The target is a winged helix-turn-helix domain-containing protein from Actinomycetes, and the sequence shown may be just one domain of it.

Target sequence: MSTPLSHTARILKLLKARGKVSNFELRKVAWRYPARILDLKKEGHRIRSVHDEGTRWFYIYEGHEDDEEELKKENN

The binder is a 116-residue nanobody (VHH) that starts as: QLQLVESGGGLVQAGGSMRLSCAASGSITGYVMGWHRQAPGKQRELVAAIYDDVTYYDDSVKGRFTISRDNTKNTVYLQMNSLKVEDTAVYYCARGPLVRSDYSYWGQGTQVTVSS

The predicted pose of the binder on its target:
Amino acid sequence: MSTPLSHTARILKLLKARGKVSNFELRKVAWRYPARILDLKKEGHRIRSVHDEGTRWFYIYEGHEDDEEELKKENN
Amino acid sequence: QLQLVESGGGLVQAGGSMRLSCAASGSITGYVMGWHRQAPGKQRELVAAIYDDVTYYDDSVKGRFTISRDNTKNTVYLQMNSLKVEDTAVYYCARGPLVRSDYSYWGQGTQVTVSS
Repeated sequence: MSTPLSHTARILKLLKARGKVSNFELRKVAWRYPARILDLKKEGHRIRSVHDEGTRWFYIYEGHEDDEEELKKENN
Repeated sequence: QLQLVESGGGLVQAGGSMRLSCAASGSITGYVMGWHRQAPGKQRELVAAIYDDVTYYDDSVKGRFTISRDNTKNTVYLQMNSLKVEDTAVYYCARGPLVRSDYSYWGQGTQVTVSS
């Protein structure tokens, strides 16, 4: 029997697999998704929020800080 | 430097099936892998993506295309069924962030042509 994935882990999977996820979709995973987004940012994930219209926001997954470091090494 | 090589493209009749492969020169474990396509005169669009056990499909291919991966072979697949003429495009494999494609690695592409 495996341990269920945390809300934070489930949100990360969605962000990675889709690239752009609305606040409405994130709320379906966790009511307190803003705290989970902060947790991910503290772990080095780069997530940008963009207001769309009304109460709709999009969260855009831009990679991990380690990814940028790898690209810098390869471009030099 | 990571290299991605697509294969499996070609000419196929509408209604047919085709499987694309993307062989990576390095590990794909723990990375987002995606298939994109670019038809003549159109912008490149995301077709399917996979991260761990979570998949994504564009609405135009949902139910017809299946993305999968074999981490031990560092290979990603795109099974395409019930092909339509509008699926004609160059198909590209990518590893990395889907939105920040400038942070991702790309293959050279493989042509898929669907004839009526």

The target site has a largely basic side, with helical residues Lys13, Leu14, Lys16, Ala17 and Arg18 followed by Gly19 in a loop. Strands contribute Arg48 and Ile60 through Gly63. A largely acidic side presents helical residues Asp67, Glu70, Leu71 and Glu74, followed by Asn75. Numbering is sequential along each chain and follows no antibody scheme. All structures and binding outcomes here are computed, and none has been measured.

In the starting model, the binder's CDR2 lies against the basic helix, while CDR3 reaches from there across to the acidic one. Each mutant is built on and compared with the reference, the best design so far, which is initially the starting nanobody.

Mutant 1 combines the binder swaps Thr29Ser, Pro97Asn and Ser104Thr. Pro97 in CDR3 rests on target Glu62 and Gly63, while Thr29 in CDR1 and Ser104 in CDR3 have no lasting contact. The set is predicted to impair binding. No reliable pose emerges, so new contacts cannot be read. Losing the proline is a plausible cause, but the three swaps are not separated.

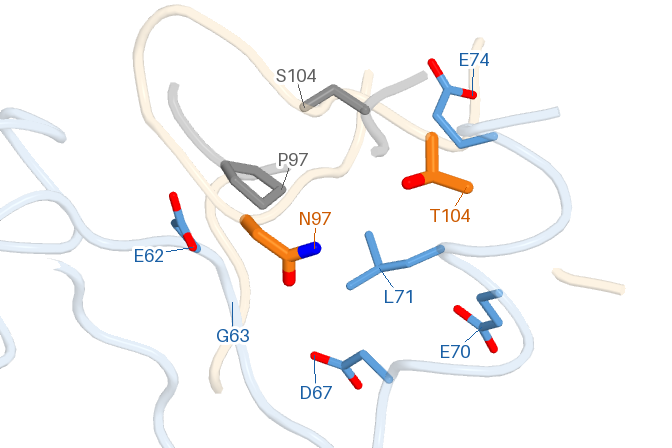
Pro97Asn and Ser104Thr are shown near target Glu62, Gly63, Asp67 and Glu74, with old side chains gray, new ones orange and target residues blue. Here and below, any dashes link polar atoms that lie close in one sampled model; the discussion ignores those that don't recur across predictions.

Mutant 2 makes the single swap Gly96Ser, at a CDR3 position with no consistent target contact. It is expected to be a stronger binder and becomes the reference. The serine does not engage the target either, but the pose shifts. Binder Val54 gains target Leu14, the backbone of binder Thr55 hydrogen-bonds to target Arg18, and binder Arg95 forms a salt bridge with target Glu74. Binder Tyr51 gives up its hydrogen bond to target Lys16.

Several CDR3 residues also change partners. Pro97 now sits on target Asp67, Leu98 leaves target Arg18 for the strand around Glu62, and Val99 pairs backbone to backbone with target Lys16. Serine allows fewer backbone conformations than glycine, so it probably helps by favoring a different loop shape.

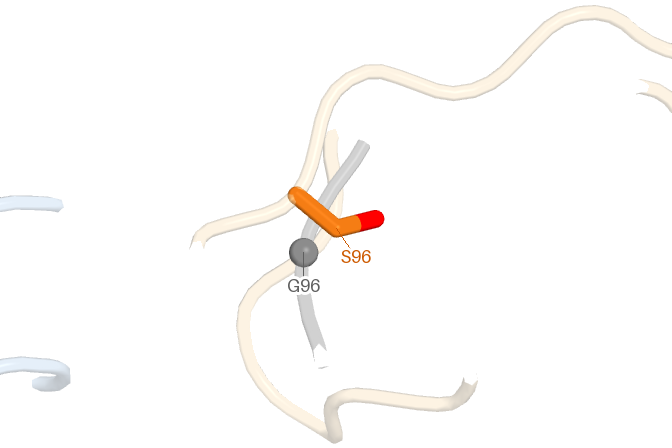
Gly96Ser is shown in CDR3, with no target residue near enough to draw.

Mutant 3 carries Pro97Leu, replacing the ring that lies against target Asp67. The swap is predicted to be deleterious and is dropped. Leucine still touches Asp67, and binder Tyr51 regains its hydrogen bond to target Lys16. However, binder Val99 loses its backbone bond to that lysine, and binder Tyr103 comes off target Asp67 and Glu68. In this version of the loop, proline seems to hold its neighbors in position.

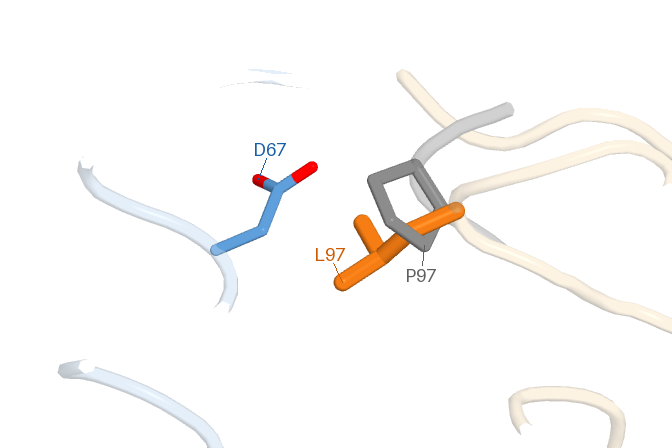
Pro97Leu is shown beside target Asp67.

Mutant 4 brings together Val54Leu, Arg95Lys and Val99Leu. Val54 in CDR2 nestles among target Lys13, Leu14, Ala17 and Arg18, and Arg95 pairs with target Glu74. Val99 touches target Ala17 and Arg18 in addition to its backbone bond. A much weaker binder is expected, and the reference stands. The model cannot place this mutant with confidence. The longer leucines may crowd the helix, although the change to lysine could also contribute.

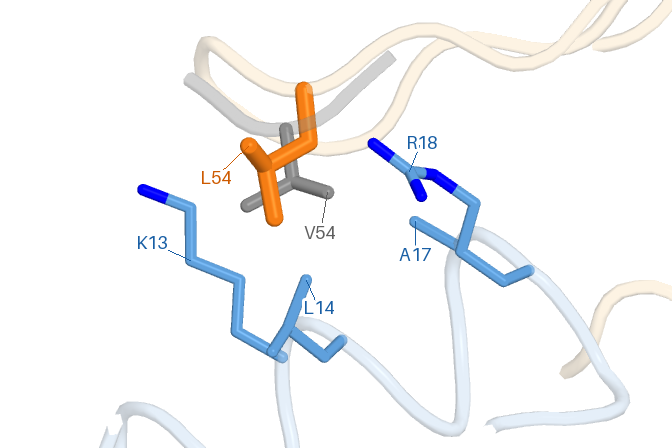
Val54Leu is shown with target Lys13, Leu14, Ala17 and Arg18.

Mutant 5 is Tyr103Trp, at a CDR3 tyrosine lying across target Asp67, Glu68 and Leu71. This is predicted to impair binding severely, so tyrosine stays. There is no dependable pose to inspect. The loop as it stands may be unable to accommodate the larger indole ring.

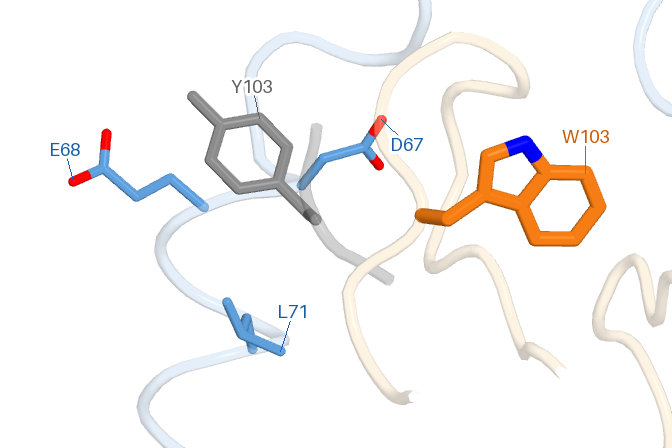
Tyr103Trp is laid onto the reference pose next to target Asp67, Glu68 and Leu71.

Mutant 6 introduces Pro97Arg at the proline touching target Asp67. It is predicted to be strongly deleterious and is set aside. Its placement on the target is uncertain. A positive charge might seem suited to the acidic helix, but any attraction apparently fails to offset replacing a compact ring with a long, flexible side chain.

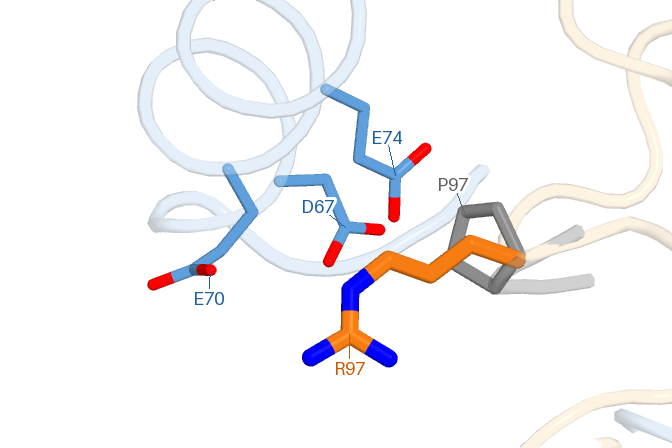
Pro97Arg is shown near target Asp67, Glu70 and Glu74.

Mutant 7 contains Tyr51Asp, Asp53Gln and Arg95Tyr. In CDR2, Tyr51 covers target Lys13, Lys16 and Ala17, and Asp53 forms a salt bridge with Lys13. Arg95 makes the bridge to target Glu74. The mutant is expected to be a far weaker binder and is not kept. No convincing complex is modelled. Removing an aromatic surface and a charge pair on each side of the site probably costs too much, though the share of each swap is unknown.

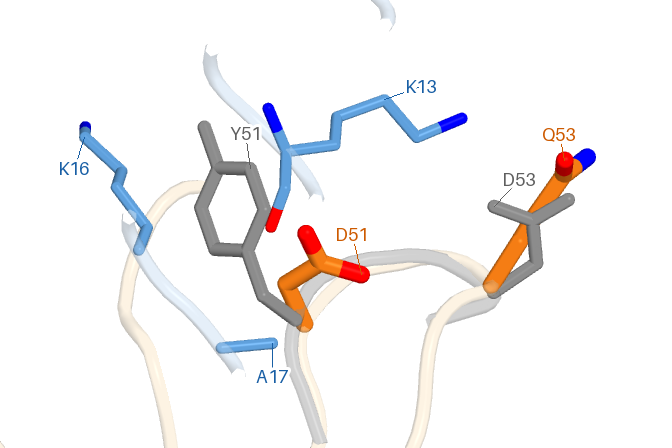
Tyr51Asp and Asp53Gln are overlaid on the reference pose with target Lys13, Lys16 and Ala17.

Mutant 8 makes the swap Tyr105Ala in CDR3. The tyrosine leans on target Leu71, Glu74 and Asn75, and hydrogen-bonds to Asn75 and the Leu71 backbone. The change is predicted to impair binding, leaving the reference in place. Alanine makes no lasting contact, and binder Pro97 and Tyr103 both lose target Asp67. The ring likely helps seat this whole stretch of the loop on the acidic helix.

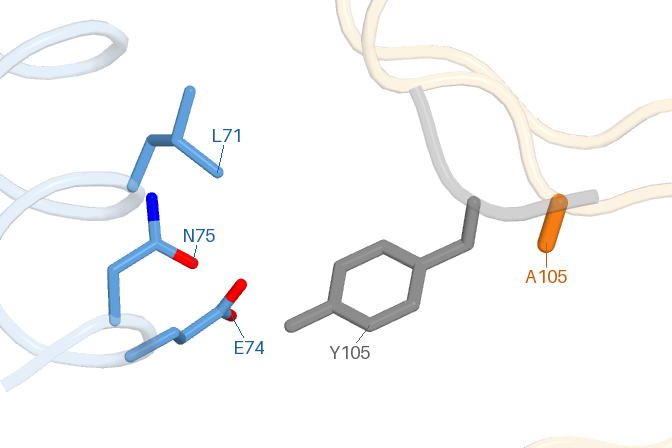
Tyr105Ala is shown with target Leu71, Glu74 and Asn75.

Mutant 9 is Val32Ala, at a CDR1 valine touching target Lys16. The swap is predicted to be highly deleterious, and valine is retained. The model settles on no clear pose. That small contact hardly explains so large an effect, so the valine may also support the neighboring binder loops.

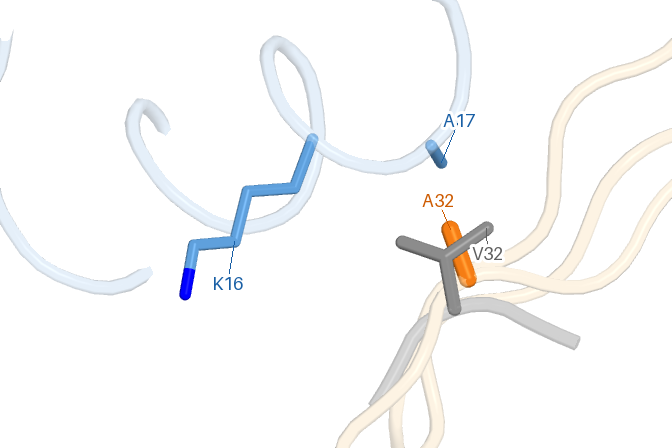
Val32Ala is shown beside target Lys16 and Ala17.

Mutant 10 combines Val54Ala, Val99Ile and Tyr103Thr. Both valines meet the target's basic helix around Ala17 and Arg18, while Tyr103 meets target Asp67, Glu68 and Leu71. Together the swaps are predicted to impair binding greatly, and none carries forward. Without a trustworthy pose the cause remains open. Lost packing at positions 54 and 103 and crowding at 99 are all possible.

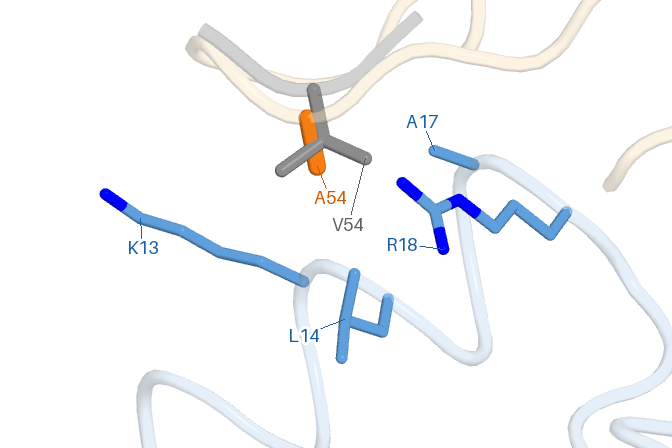
Val54Ala is shown among target Lys13, Leu14, Ala17 and Arg18.

Mutant 11 carries Tyr51Trp, Asp53Ile and Tyr105Phe. Tyr51 lies over target Lys13, Lys16 and Ala17, Asp53 pairs with Lys13, and Tyr105 hydrogen-bonds to target Leu71 and Asn75. This is expected to be a much weaker binder, so the reference is unchanged. Its binding geometry is unresolved. The set enlarges a ring, removes a charge and deletes a hydroxyl, and any of these could be responsible.

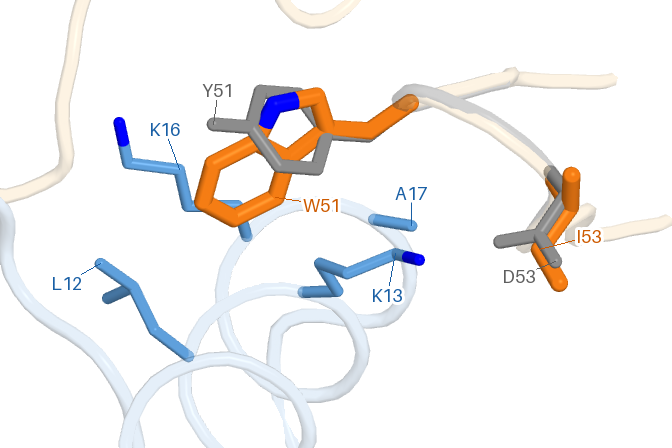
Tyr51Trp and Asp53Ile are placed on the reference pose near target Leu12, Lys13, Lys16 and Ala17.

Mutant 12 has Val99Ala alone. The valine touches target Ala17 and Arg18 while its backbone bonds to that of Lys16. The swap is predicted to impair binding sharply and is discarded. No well-defined pose results. Alanine could make the same backbone bond, which suggests that the branched side chain matters for packing or for keeping the backbone aligned.

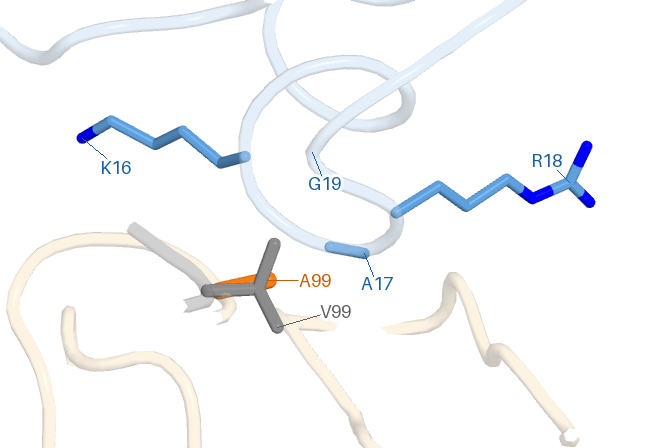
Val99Ala is shown with target Lys16, Ala17, Arg18 and Gly19.

Mutant 13 introduces Leu98Phe, where the CDR3 leucine rests on target Tyr61, Glu62 and Gly63. The swap is predicted to be beneficial and joins Ser96 in the reference. Phenylalanine keeps those strand contacts and also reaches target Lys16. Elsewhere, binder Tyr105 loses its hydrogen bond to target Leu71 and its packing against Asn75. The broad ring probably fills the space between the strand and the basic helix more completely.

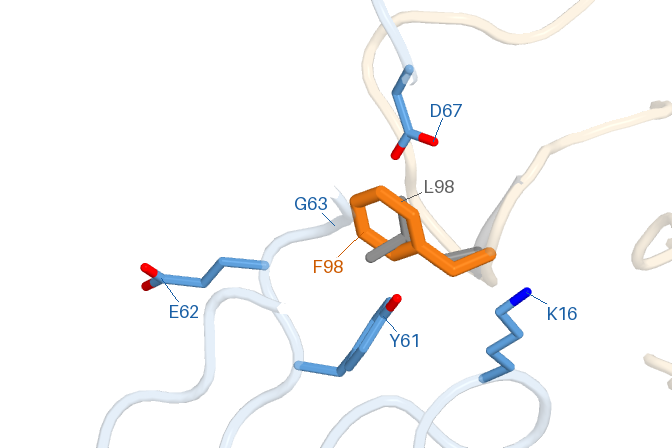
Leu98Phe is shown with target Lys16, Tyr61, Glu62, Gly63 and Asp67.

Mutant 14 groups Tyr31Val, Ala49Gln and Arg95Lys. Tyr31 in CDR1 hydrogen-bonds to target Glu74, Ala49 in CDR2 only grazes target Ala17, and Arg95 bridges to Glu74. The combination is predicted to be strongly deleterious and is not adopted. Val31 loses touch with the target, Gln49 hydrogen-bonds to the Ala17 backbone, and Lys95 keeps the salt bridge. Binder Pro97 leaves target Asp67, and binder Val99 loses both its bond to target Lys16 and its packing on Ala17. One reading is that glutamine displaces Val99, but no swap is isolated here.

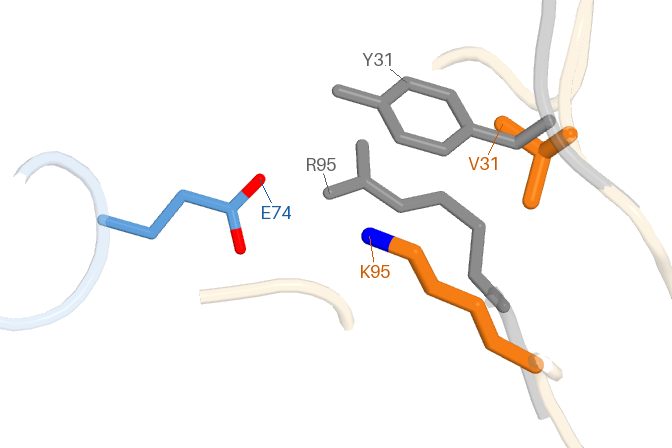
Arg95Lys and Tyr31Val are shown around target Glu74.

Mutant 15 repeats Tyr103Trp, now with Phe98 present and the tyrosine still on target Asp67, Glu68 and Leu71. It is predicted to be roughly neutral, and the reference stays. Tryptophan makes no sustained contact. Binder Arg100 gains target Gly19 and Ile60 but approaches the like charge of target Arg48. Binder Tyr31 and Arg95 lose their bonds to target Glu74, and binder Tyr105 leaves target Leu71. Gains and losses seem to cancel. Only Phe98 distinguishes this from mutant 5, so it may anchor the loop well enough to permit rearrangement.

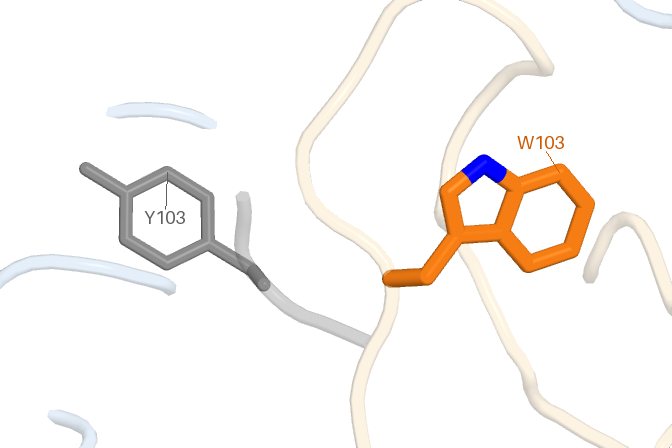
Tyr103Trp is shown with the old binder laid onto the new pose and no target residue within drawing range.

Mutant 16 combines Pro97Leu, Asp102Arg and Tyr103Trp in CDR3. Pro97 touches target Asp67, Asp102 has no regular partner on the target, and Tyr103 lies on target Asp67, Glu68 and Leu71. The set is predicted to improve binding, and all three swaps enter the reference. Leu97 spans target Asp67, Glu70 and Leu71. Arg102 forms a salt bridge with target Glu74 and hydrogen-bonds to the Leu71 backbone, while Trp103 has no stable contact.

Binder Val99 adds packing on target Lys16, and binder Arg100 again settles on target Gly19, close to Arg48. Binder Tyr31 loses target Glu74, and binder Tyr105 loses target Leu71 and Asn75. Leu97 and Arg102 plausibly take over the helix surface that the tyrosines vacate, with arginine suiting its negative charge. This could explain why leucine fares differently than in mutant 3, but no single swap can be given the credit.

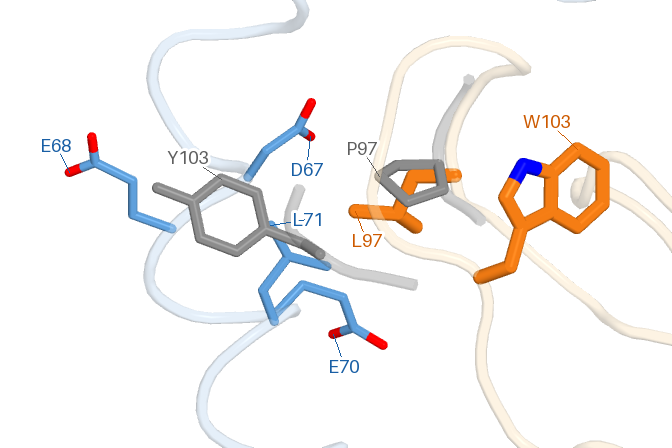
Pro97Leu and Tyr103Trp are shown with target Asp67, Glu68, Glu70 and Leu71.

Mutant 17 makes the swap Leu97Ser at the leucine covering target Asp67, Glu70 and Leu71. A weaker binder is expected, so leucine remains. Serine only brushes Asp67 and Leu71, and the pose moves. Binder Val99 crosses to target Asp67, Glu68 and Leu71, abandoning its backbone bond with target Lys16. Binder Phe98 also loses that lysine, and binder Thr55 loses its bond to target Arg18. Leucine's nonpolar bulk appears to keep this version of CDR3 in register.

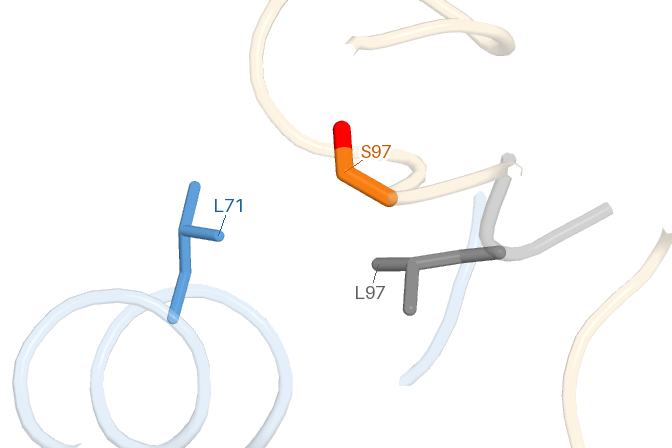
Leu97Ser is shown near target Leu71, with the old binder superimposed on the new pose.

The best design overall is mutant 16, which carries Gly96Ser, Pro97Leu, Leu98Phe, Asp102Arg and Tyr103Trp. It is expected to be a far stronger binder than the starting nanobody, and its interface is modelled with confidence.

Final sequence: QLQLVESGGGLVQAGGSMRLSCAASGSITGYVMGWHRQAPGKQRELVAAIYDDVTYYDDSVKGRFTISRDNTKNTVYLQMNSLKVEDTAVYYCARSLFVRSRWSYWGQGTQVTVSS

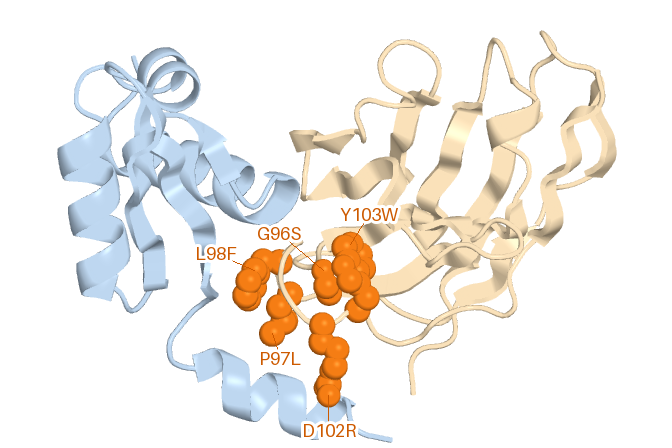
The whole final complex is shown with the target pale blue, the binder pale orange and the side chains that differ from the start as orange spheres.

For this target, the predictions favor a binder that meets each helix with opposite charge and close nonpolar packing. On the basic side, binder Asp52 and Asp53 pair with target Lys13, while binder Val32, Tyr51, Val54, Tyr56 and Val99 cover the helix. The backbones of binder Thr55 and Val99 add hydrogen bonds. Within CDR3, the predictions prefer serine to glycine at 96, apparently for loop shape, and an aromatic ring at 98 between target Lys16 and the strand. On the acidic side, the favored design has arginines at 95 and 102 and a tyrosine at 105 around target Glu74, with a hydrogen bond from binder Ser104. Leucine at 97 is favored in the company of Phe98, Arg102 and Trp103, although proline is preferred in the earlier loop.

The predictions argue against trimming binder Val32, Val99 or Tyr105 to alanine, and against arginine or serine at 97. They also disfavor the tested replacements of CDR2 residues Tyr51, Asp53 and Val54, though that evidence comes only from combined swaps. Bulkier residues at 97 and 103 are best judged together with the rest of CDR3, because their predicted effect depends on their neighbors.